User: What is the target?

Expert: It is a Skp1-related protein from the nematode Steinernema, possibly just one domain of it.

User: Here is the target sequence: MDTEMAPEPEVFHTLTSKEGDEFQISAKALRQSIMLSTMLDDLNGDDDSKPATIPVDSISSEYLKKIVDWCEHHKEDAKPEKEPDMPNGVRPPPPKFDIPEWDKAYLTVDETDMYYLLIGVNFLEIPWLYRYLLKMVYCFS

And here is the starting binder, a 94-residue minibinder: MKEKDIEELEELIRQAVYAVENGDKDDIKKVSKQMKKFLEKHKDEDMIIIIENFDNENLLLALIAFIFAMNTKDEERKKKLFKKIEERVEELMQ

Backbone model:
Amino acid sequence: MDTEMAPEPEVFHTLTSKEGDEFQISAKALRQSIMLSTMLDDLNGDDDSKPATIPVDSISSEYLKKIVDWCEHHKEDAKPEKEPDMPNGVRPPPPKFDIPEWDKAYLTVDETDMYYLLIGVNFLEIPWLYRYLLKMVYCFS
Amino acid sequence: MKEKDIEELEELIRQAVYAVENGDKDDIKKVSKQMKKFLEKHKDEDMIIIIENFDNENLLLALIAFIFAMNTKDEERKKKLFKKIEERVEELMQ
Repeated sequence: MDTEMAPEPEVFHTLTSKEGDEFQISAKALRQSIMLSTMLDDLNGDDDSKPATIPVDSISSEYLKKIVDWCEHHKEDAKPEKEPDMPNGVRPPPPKFDIPEWDKAYLTVDETDMYYLLIGVNFLEIPWLYRYLLKMVYCFS
Repeated sequence: MKEKDIEELEELIRQAVYAVENGDKDDIKKVSKQMKKFLEKHKDEDMIIIIENFDNENLLLALIAFIFAMNTKDEERKKKLFKKIEERVEELMQ
């Protein structure tokens, strides 16, 4: 028997850049950013069904678009969690990882783009994109 | 992974910032050699941990710019990267 379930429409939120340009981001993709998740929860509580507009005044349109593209590509990944500090105040090491093929292509950018991506990704607290960026800088320098 | 490693990298970054600000080519070369040794001493996982424990984003940005500057043969790009390091001087040198 074919059980037909109409897909629920994705909820989208709006991000506004430094220049005032607007970008749509799905609720799932937004959750790859700890900062955006916090801002959304402050606006809506935990209600992801209510579209919101979130200002991201510190990030230019060029880099905000690129970060949204990353979040949409990775939206089915596990939500990031803030890891507890170790007793000596140092965070535990992440598991050993490789940069996925899509992410390598995504991060094939010049040093200016890498620099501004790092600023934006650090502000938005996107842990896995941040780690991929650091590894690209460290391993391919 | 020890708190001393974090402090050592922070000090190297501050030394790099000072050398770039003063434009002292001998000091830049010296710090670059020390930085390369630090990066070779620590494996990828160690470096990610150290950097994730920075509480000052200007340290990270200066480090990244300095790493790119150490690894480029293009003098124009190197100057652009040094300019980004100089932009962090006030926040790092207080």

Where does it sit?

Expert: Its helices 3, 4 and 5 lie against a proline-rich target loop, Val90 to Phe97, and a helical surface running from Glu111 to Tyr138. All structures and outcomes here are computed predictions, with nothing measured in a lab. Unless marked otherwise, residues numbered below 90 are the binder's and the rest are the target's.

User: What happens with Ile48→Val in helix 3 and Leu61→Phe in helix 4?

Expert: The pair is predicted to improve binding and becomes the running best. The pose shifts, and the smaller Val48 rests on Tyr130 and Arg131, where isoleucine met Pro94 and Phe97. Phe61 keeps leucine's contact with Tyr115, a plausible aromatic partner, but leaves Ile119. Ile64 also gains packing, so the benefit may come from the overall reseating.

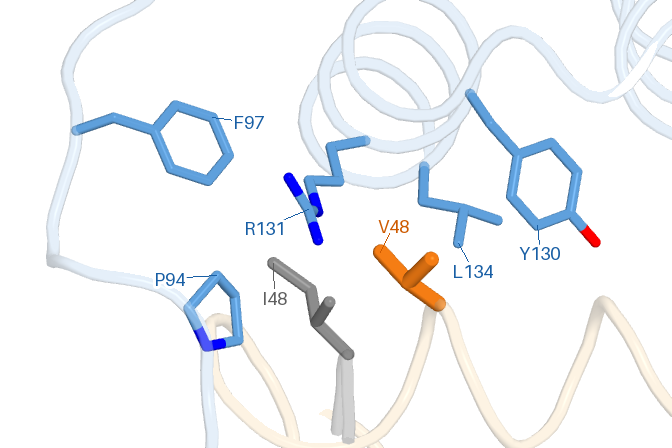
Ile48→Val near target Pro94, Phe97, Tyr130 and Arg131, with the old side chain gray, the new one orange and the target's residues blue. Throughout, dashed lines are the polar contacts of just the one model drawn; the text goes by what most predictions agree on, which may be fewer bonds.

User: What about Glu57→Ile with Phe68→Val, both in helix 4?

Expert: This variant scores far below the running best, with no reliable placement on the target. Glu57 was hydrogen-bonded to Tyr115, and Phe68 lay against Asp110, Glu111, Met114 and Phe140. Isoleucine cannot make that bond and valine fills much less space, so either could be responsible.

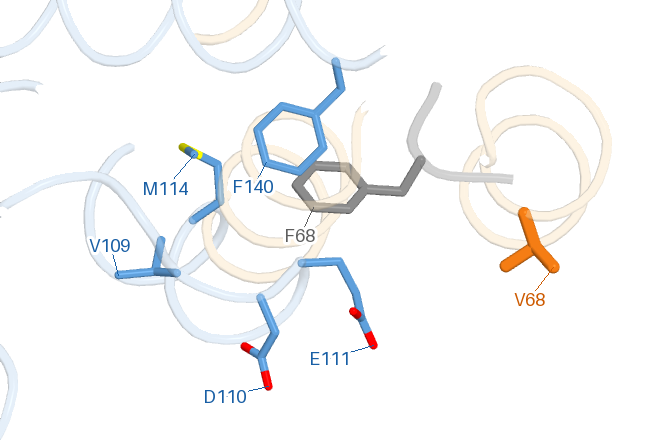
Phe68→Val, laid onto the earlier pose, near target Asp110, Glu111, Met114 and Phe140.

User: And Ile64→Met alone, in the same helix?

Expert: It brings a large predicted loss, and the pose becomes uncertain. Ile64 nestles among Glu111, Met114, Tyr115 and Leu118. Methionine is also hydrophobic but longer and more flexible, which suggests that shape matters at this spot.

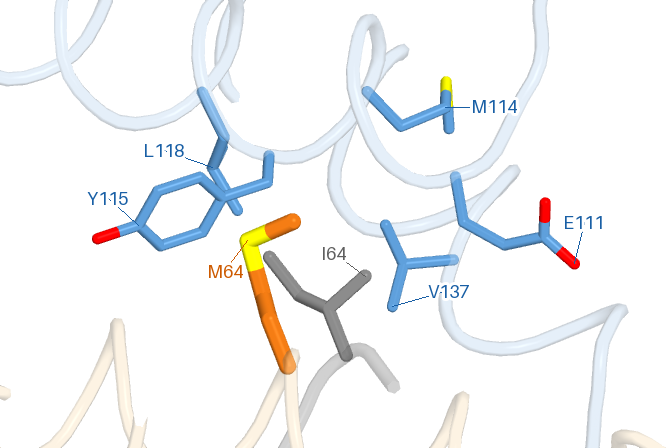
Ile64→Met among target Glu111, Met114, Tyr115 and Leu118.

User: How does Ile49→His in helix 3 fare?

Expert: It is predicted to stabilize the complex and is carried forward. Ile49 only grazed Arg91. In a shifted pose, histidine hydrogen-bonds to the Arg91 backbone and lies along Arg91, Pro92, Pro93 and Pro94. A flat, polar ring probably suits both the proline rings and the exposed backbone. Glu45 and Asn53 also gain bonds to this loop, though Ile64 loses some packing.

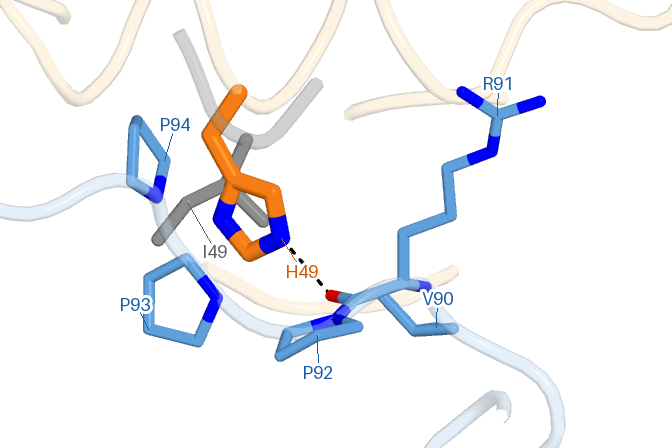
Ile49→His beside target Arg91 to Pro94, with the old binder laid onto the new pose.

User: What of Glu3→Val in helix 1 with Glu52→Tyr in helix 3?

Expert: The variant ranks worse than the running best. Glu3 touched Val90, while Glu52 formed a salt bridge with Arg131 and a backbone hydrogen bond to Arg91. Neither new residue holds a steady contact, and the shifted pose separates Glu45 from Lys96 and Phe97. Losing the charge pair is a plausible cause, though it is not isolated.

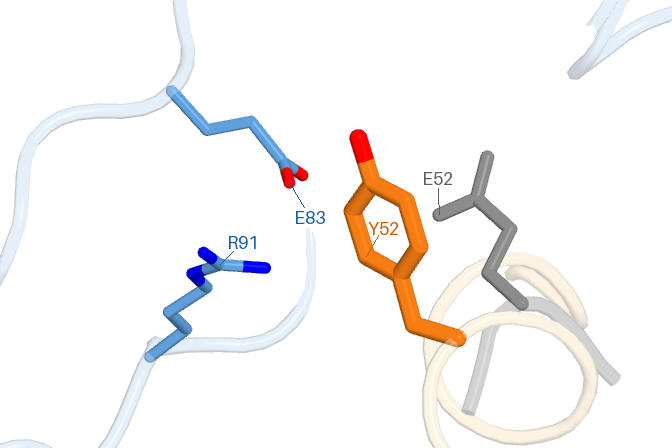
Glu52→Tyr near target Glu83 and Arg91, with the old binder laid onto the new pose.

User: And Ile67→Arg in helix 4?

Expert: That replacement is predicted to impair binding severely. Ile67 only brushed Val137 and Ser141, whereas arginine bonds to the Val137 backbone and leans on Tyr138. Elsewhere, the Glu57 bond to Asn122 and the Leu60 contact with Tyr130 disappear. A long, charged side chain may fit poorly on this largely nonpolar patch despite its added contacts.

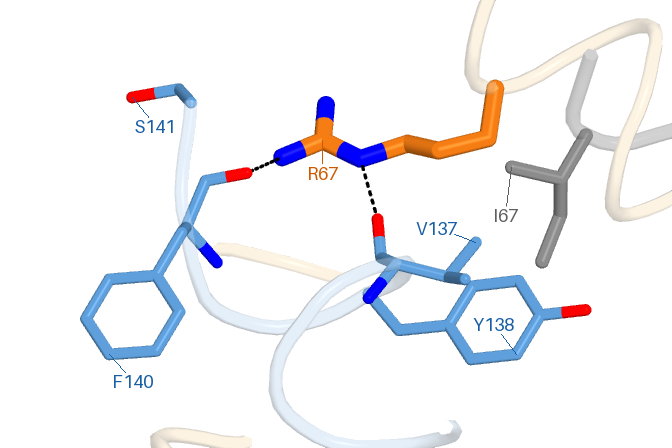
Ile67→Arg beside target Val137, Tyr138 and Ser141.

User: How about His49→Tyr with Leu60→Asn in helix 4?

Expert: Together they score far below the running best and yield no dependable pose. Tyrosine may be too large for histidine's place on the proline loop, and asparagine puts a polar group where leucine met Leu118 and Tyr130. The two effects cannot be separated.

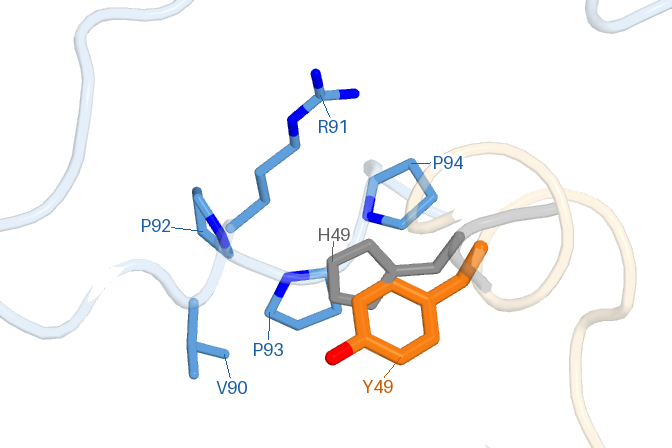
His49→Tyr beside the target loop from Val90 to Pro94.

User: What do Glu57→Thr and Asn71→Arg do in helix 4?

Expert: The variant ranks about level, so the running best stays. The shorter Thr57 gives up glutamate's bond to Asn122. Arg71 reaches the Val137 backbone, where asparagine simply touched Ser141. Packing grows around Tyr138 but is lost at Leu60 and Ile64, so the changes may offset each other.

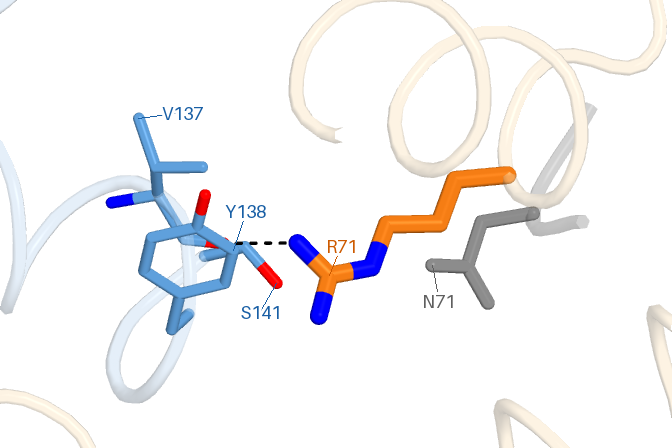
Asn71→Arg near target Val137, Tyr138 and Ser141.

User: And His49→Asn with Glu52→Leu?

Expert: They are predicted to destabilize the complex greatly. Asn49 hardly reaches Arg91, losing histidine's backbone bond and proline packing. Leu52 finds Tyr130 but cannot pair with the charge of Arg131, and Glu45 lets go of Phe97. Helix 3 appears to lose several anchors at once.

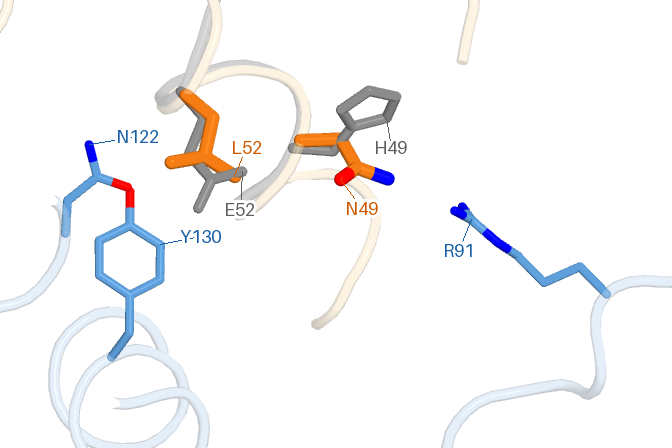
His49→Asn and Glu52→Leu near target Arg91, Asn122 and Tyr130, with the old binder laid onto the new pose.

User: What about Leu39→Tyr in helix 2 with Leu60→Glu?

Expert: The predicted loss is large, and no trustworthy pose emerges. Leu39 touched Tyr138 and bonded to it through the backbone, while Leu60 lay on Leu118 and Tyr130. Extra bulk at 39 or a charge beside those hydrophobic side chains could explain it.

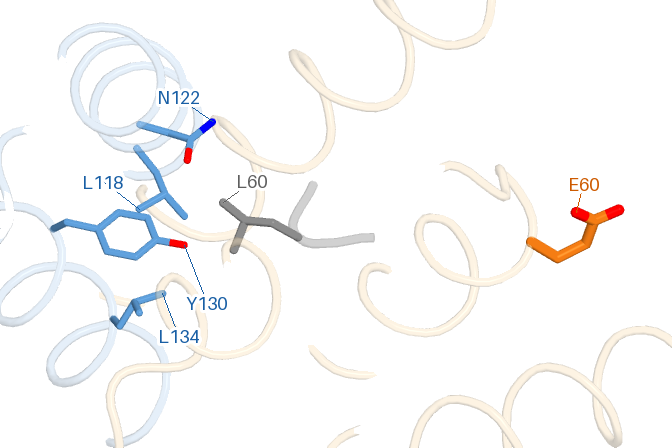
Leu60→Glu, laid onto the earlier pose, near target Leu118, Tyr130 and Leu134.

User: How do Phe68→Leu and Asn71→Lys fare in helix 4?

Expert: This variant scores far above the running best and takes its place. Leu68 keeps Glu111, Met114 and Val137 as neighbors and trades Phe140 for Tyr115. Lys71 exchanges asparagine's contact with Ser141 for hydrogen bonds to the backbones of Met136, Val137 and Cys139, at the end of a target helix where free carbonyls suit a positive charge. Ile51 and Ile67 also settle onto Tyr138. The gain belongs to the pair.

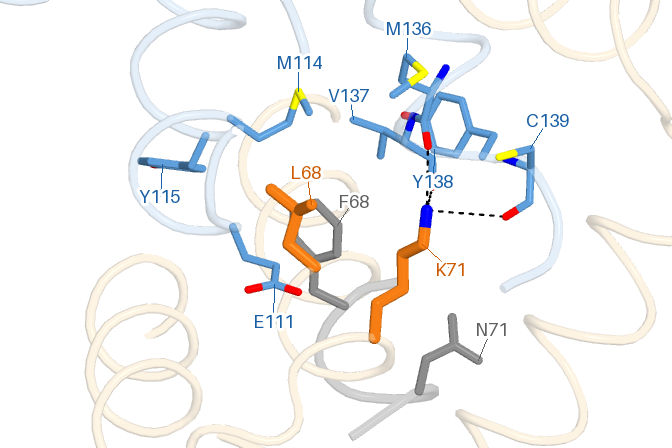
Phe68→Leu and Asn71→Lys near target Glu111, Met114, Tyr115, Met136, Val137 and Cys139.

User: And Glu40→Asp in helix 2?

Expert: Predicted binding is essentially unchanged, and the replacement is not kept. Neither acidic side chain touches the target steadily, so shortening it probably matters little, although Val48 loses its contact with Phe97.

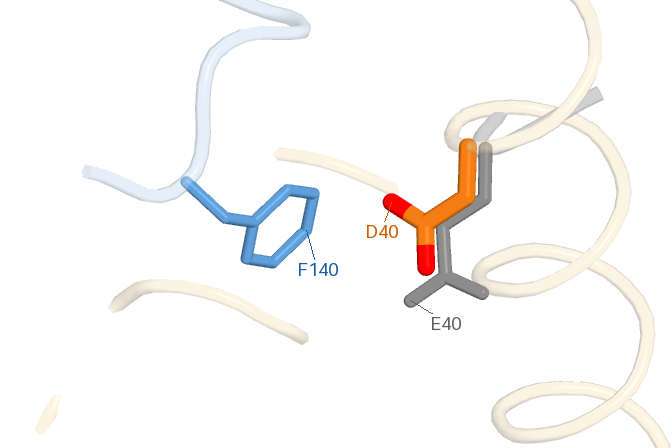
Glu40→Asp, shown with target Phe140.

User: What happens with Glu52→Leu and Leu60→Arg?

Expert: The pair ranks worse than the running best. Leu52 trades the Arg131 salt bridge for packing on Tyr130 and Leu134 and a backbone bond to Arg91. Arg60 hydrogen-bonds to Tyr130, which leucine by now only skimmed. These additions apparently fail to repay the missing salt bridge and Glu45's lost hold on Pro94 and Phe97.

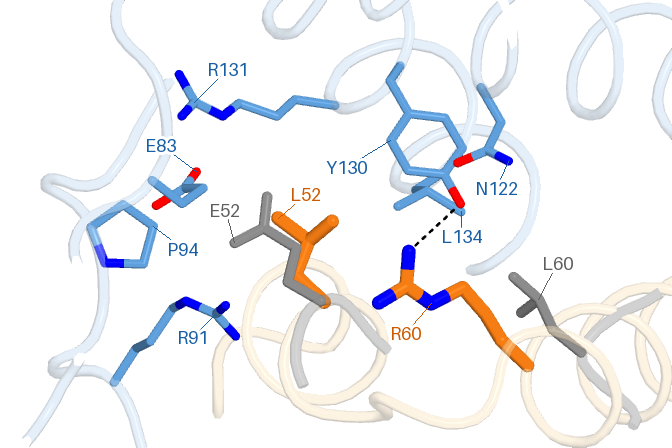
Glu52→Leu and Leu60→Arg near target Arg91, Tyr130, Arg131 and Leu134.

User: What about Phe61→Leu with Leu68→Ile?

Expert: They are predicted to impair binding sharply. Position 61 keeps Ile119 but loses Asn122, and position 68 keeps Glu111, Met114 and Tyr115 but loses Val137. The Lys71 bond to Cys139 also goes, as does some helix 5 packing. Isoleucine branches close to the backbone, like the valine tried at 68, and may sit awkwardly there, but removing the Phe61 ring could matter as much.

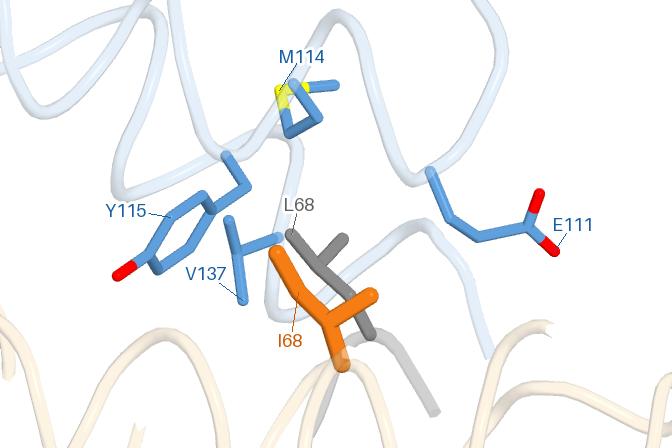
Leu68→Ile among target Glu111, Met114, Tyr115 and Val137.

User: And Lys71→Met with Arg88→Asn in helix 5?

Expert: The variant scores about the same, leaving the running best in place. Methionine forfeits lysine's backbone bonds and makes only glancing contacts, while Asn88 preserves arginine's hydrogen bond to Tyr115. Glu57 regains its bond to Asn122. Lysine's bonds therefore look dispensable here, which cautions against crediting them with the earlier predicted gain.

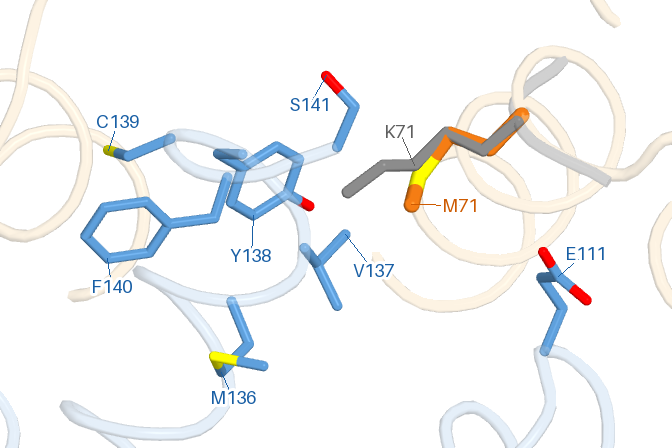
Lys71→Met near target Met136, Val137, Cys139 and Phe140.

User: How about Ile51→Arg in helix 3 with Thr72→Val in the loop after helix 4?

Expert: The result is a large predicted loss, with no convincing pose. Ile51 sat against Leu134 and Tyr138, and Thr72 hydrogen-bonded to Glu111. Arginine brings charge to a hydrophobic patch and valine lacks threonine's hydroxyl, so either might be the cause.

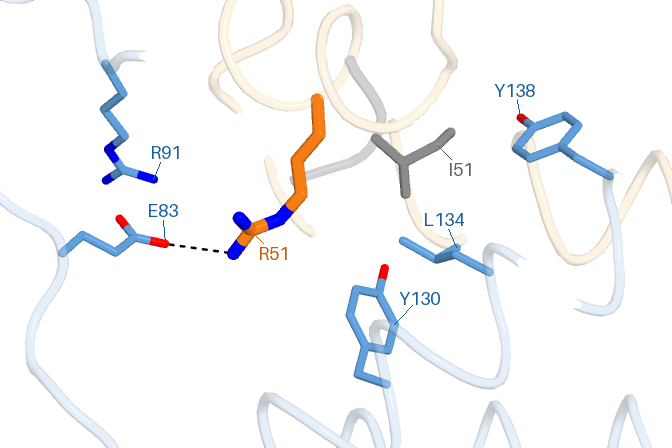
Ile51→Arg near target Tyr130, Leu134 and Tyr138.

User: Which design is best overall?

Expert: The one carrying Ile48→Val, Ile49→His, Leu61→Phe, Phe68→Leu and Asn71→Lys. It scores far above the start and has a confidently predicted interface. Its sequence is: MKEKDIEELEELIRQAVYAVENGDKDDIKKVSKQMKKFLEKHKDEDMVHIIENFDNENLLFALIAFILAMKTKDEERKKKLFKKIEERVEELMQ

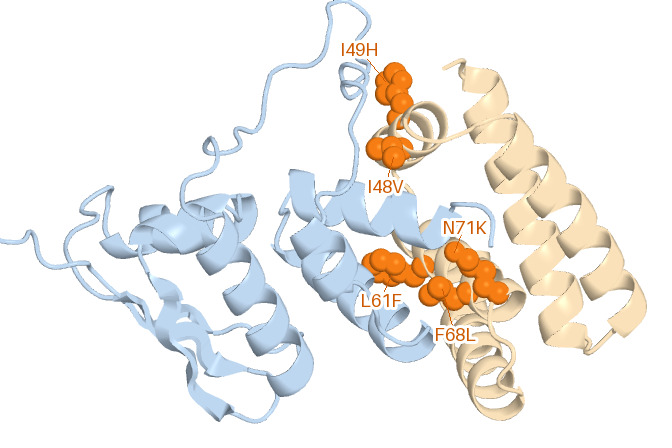
The whole final complex, with the target pale blue, the binder pale orange and side chains that differ from the start as orange spheres.

User: What does this target want from a binder?

Expert: The predictions favor a closely fitted hydrophobic center: Ile64 on Leu118, Leu68 among Met114, Tyr115 and Val137, Phe61 on Ile119, and Val48, Ile51 and Ile67 along the surface from Leu134 to Tyr138. Around it they favor a compact polar ring, His49, on the proline loop, an acid at 52 facing Arg131, and polar partners for Glu111 and Tyr115, supplied by Thr72, Arg77 and Arg88. Positions 40, 57, 71 and 88 appear more tolerant.

Single replacements argue against methionine at 64 and arginine at 67. Paired ones, with less certainty, argue against polar residues at 60, arginine at 51, valine or isoleucine at 68, and giving up His49 or Glu52. An added hydrogen bond is not enough for a predicted gain when the surrounding fit suffers.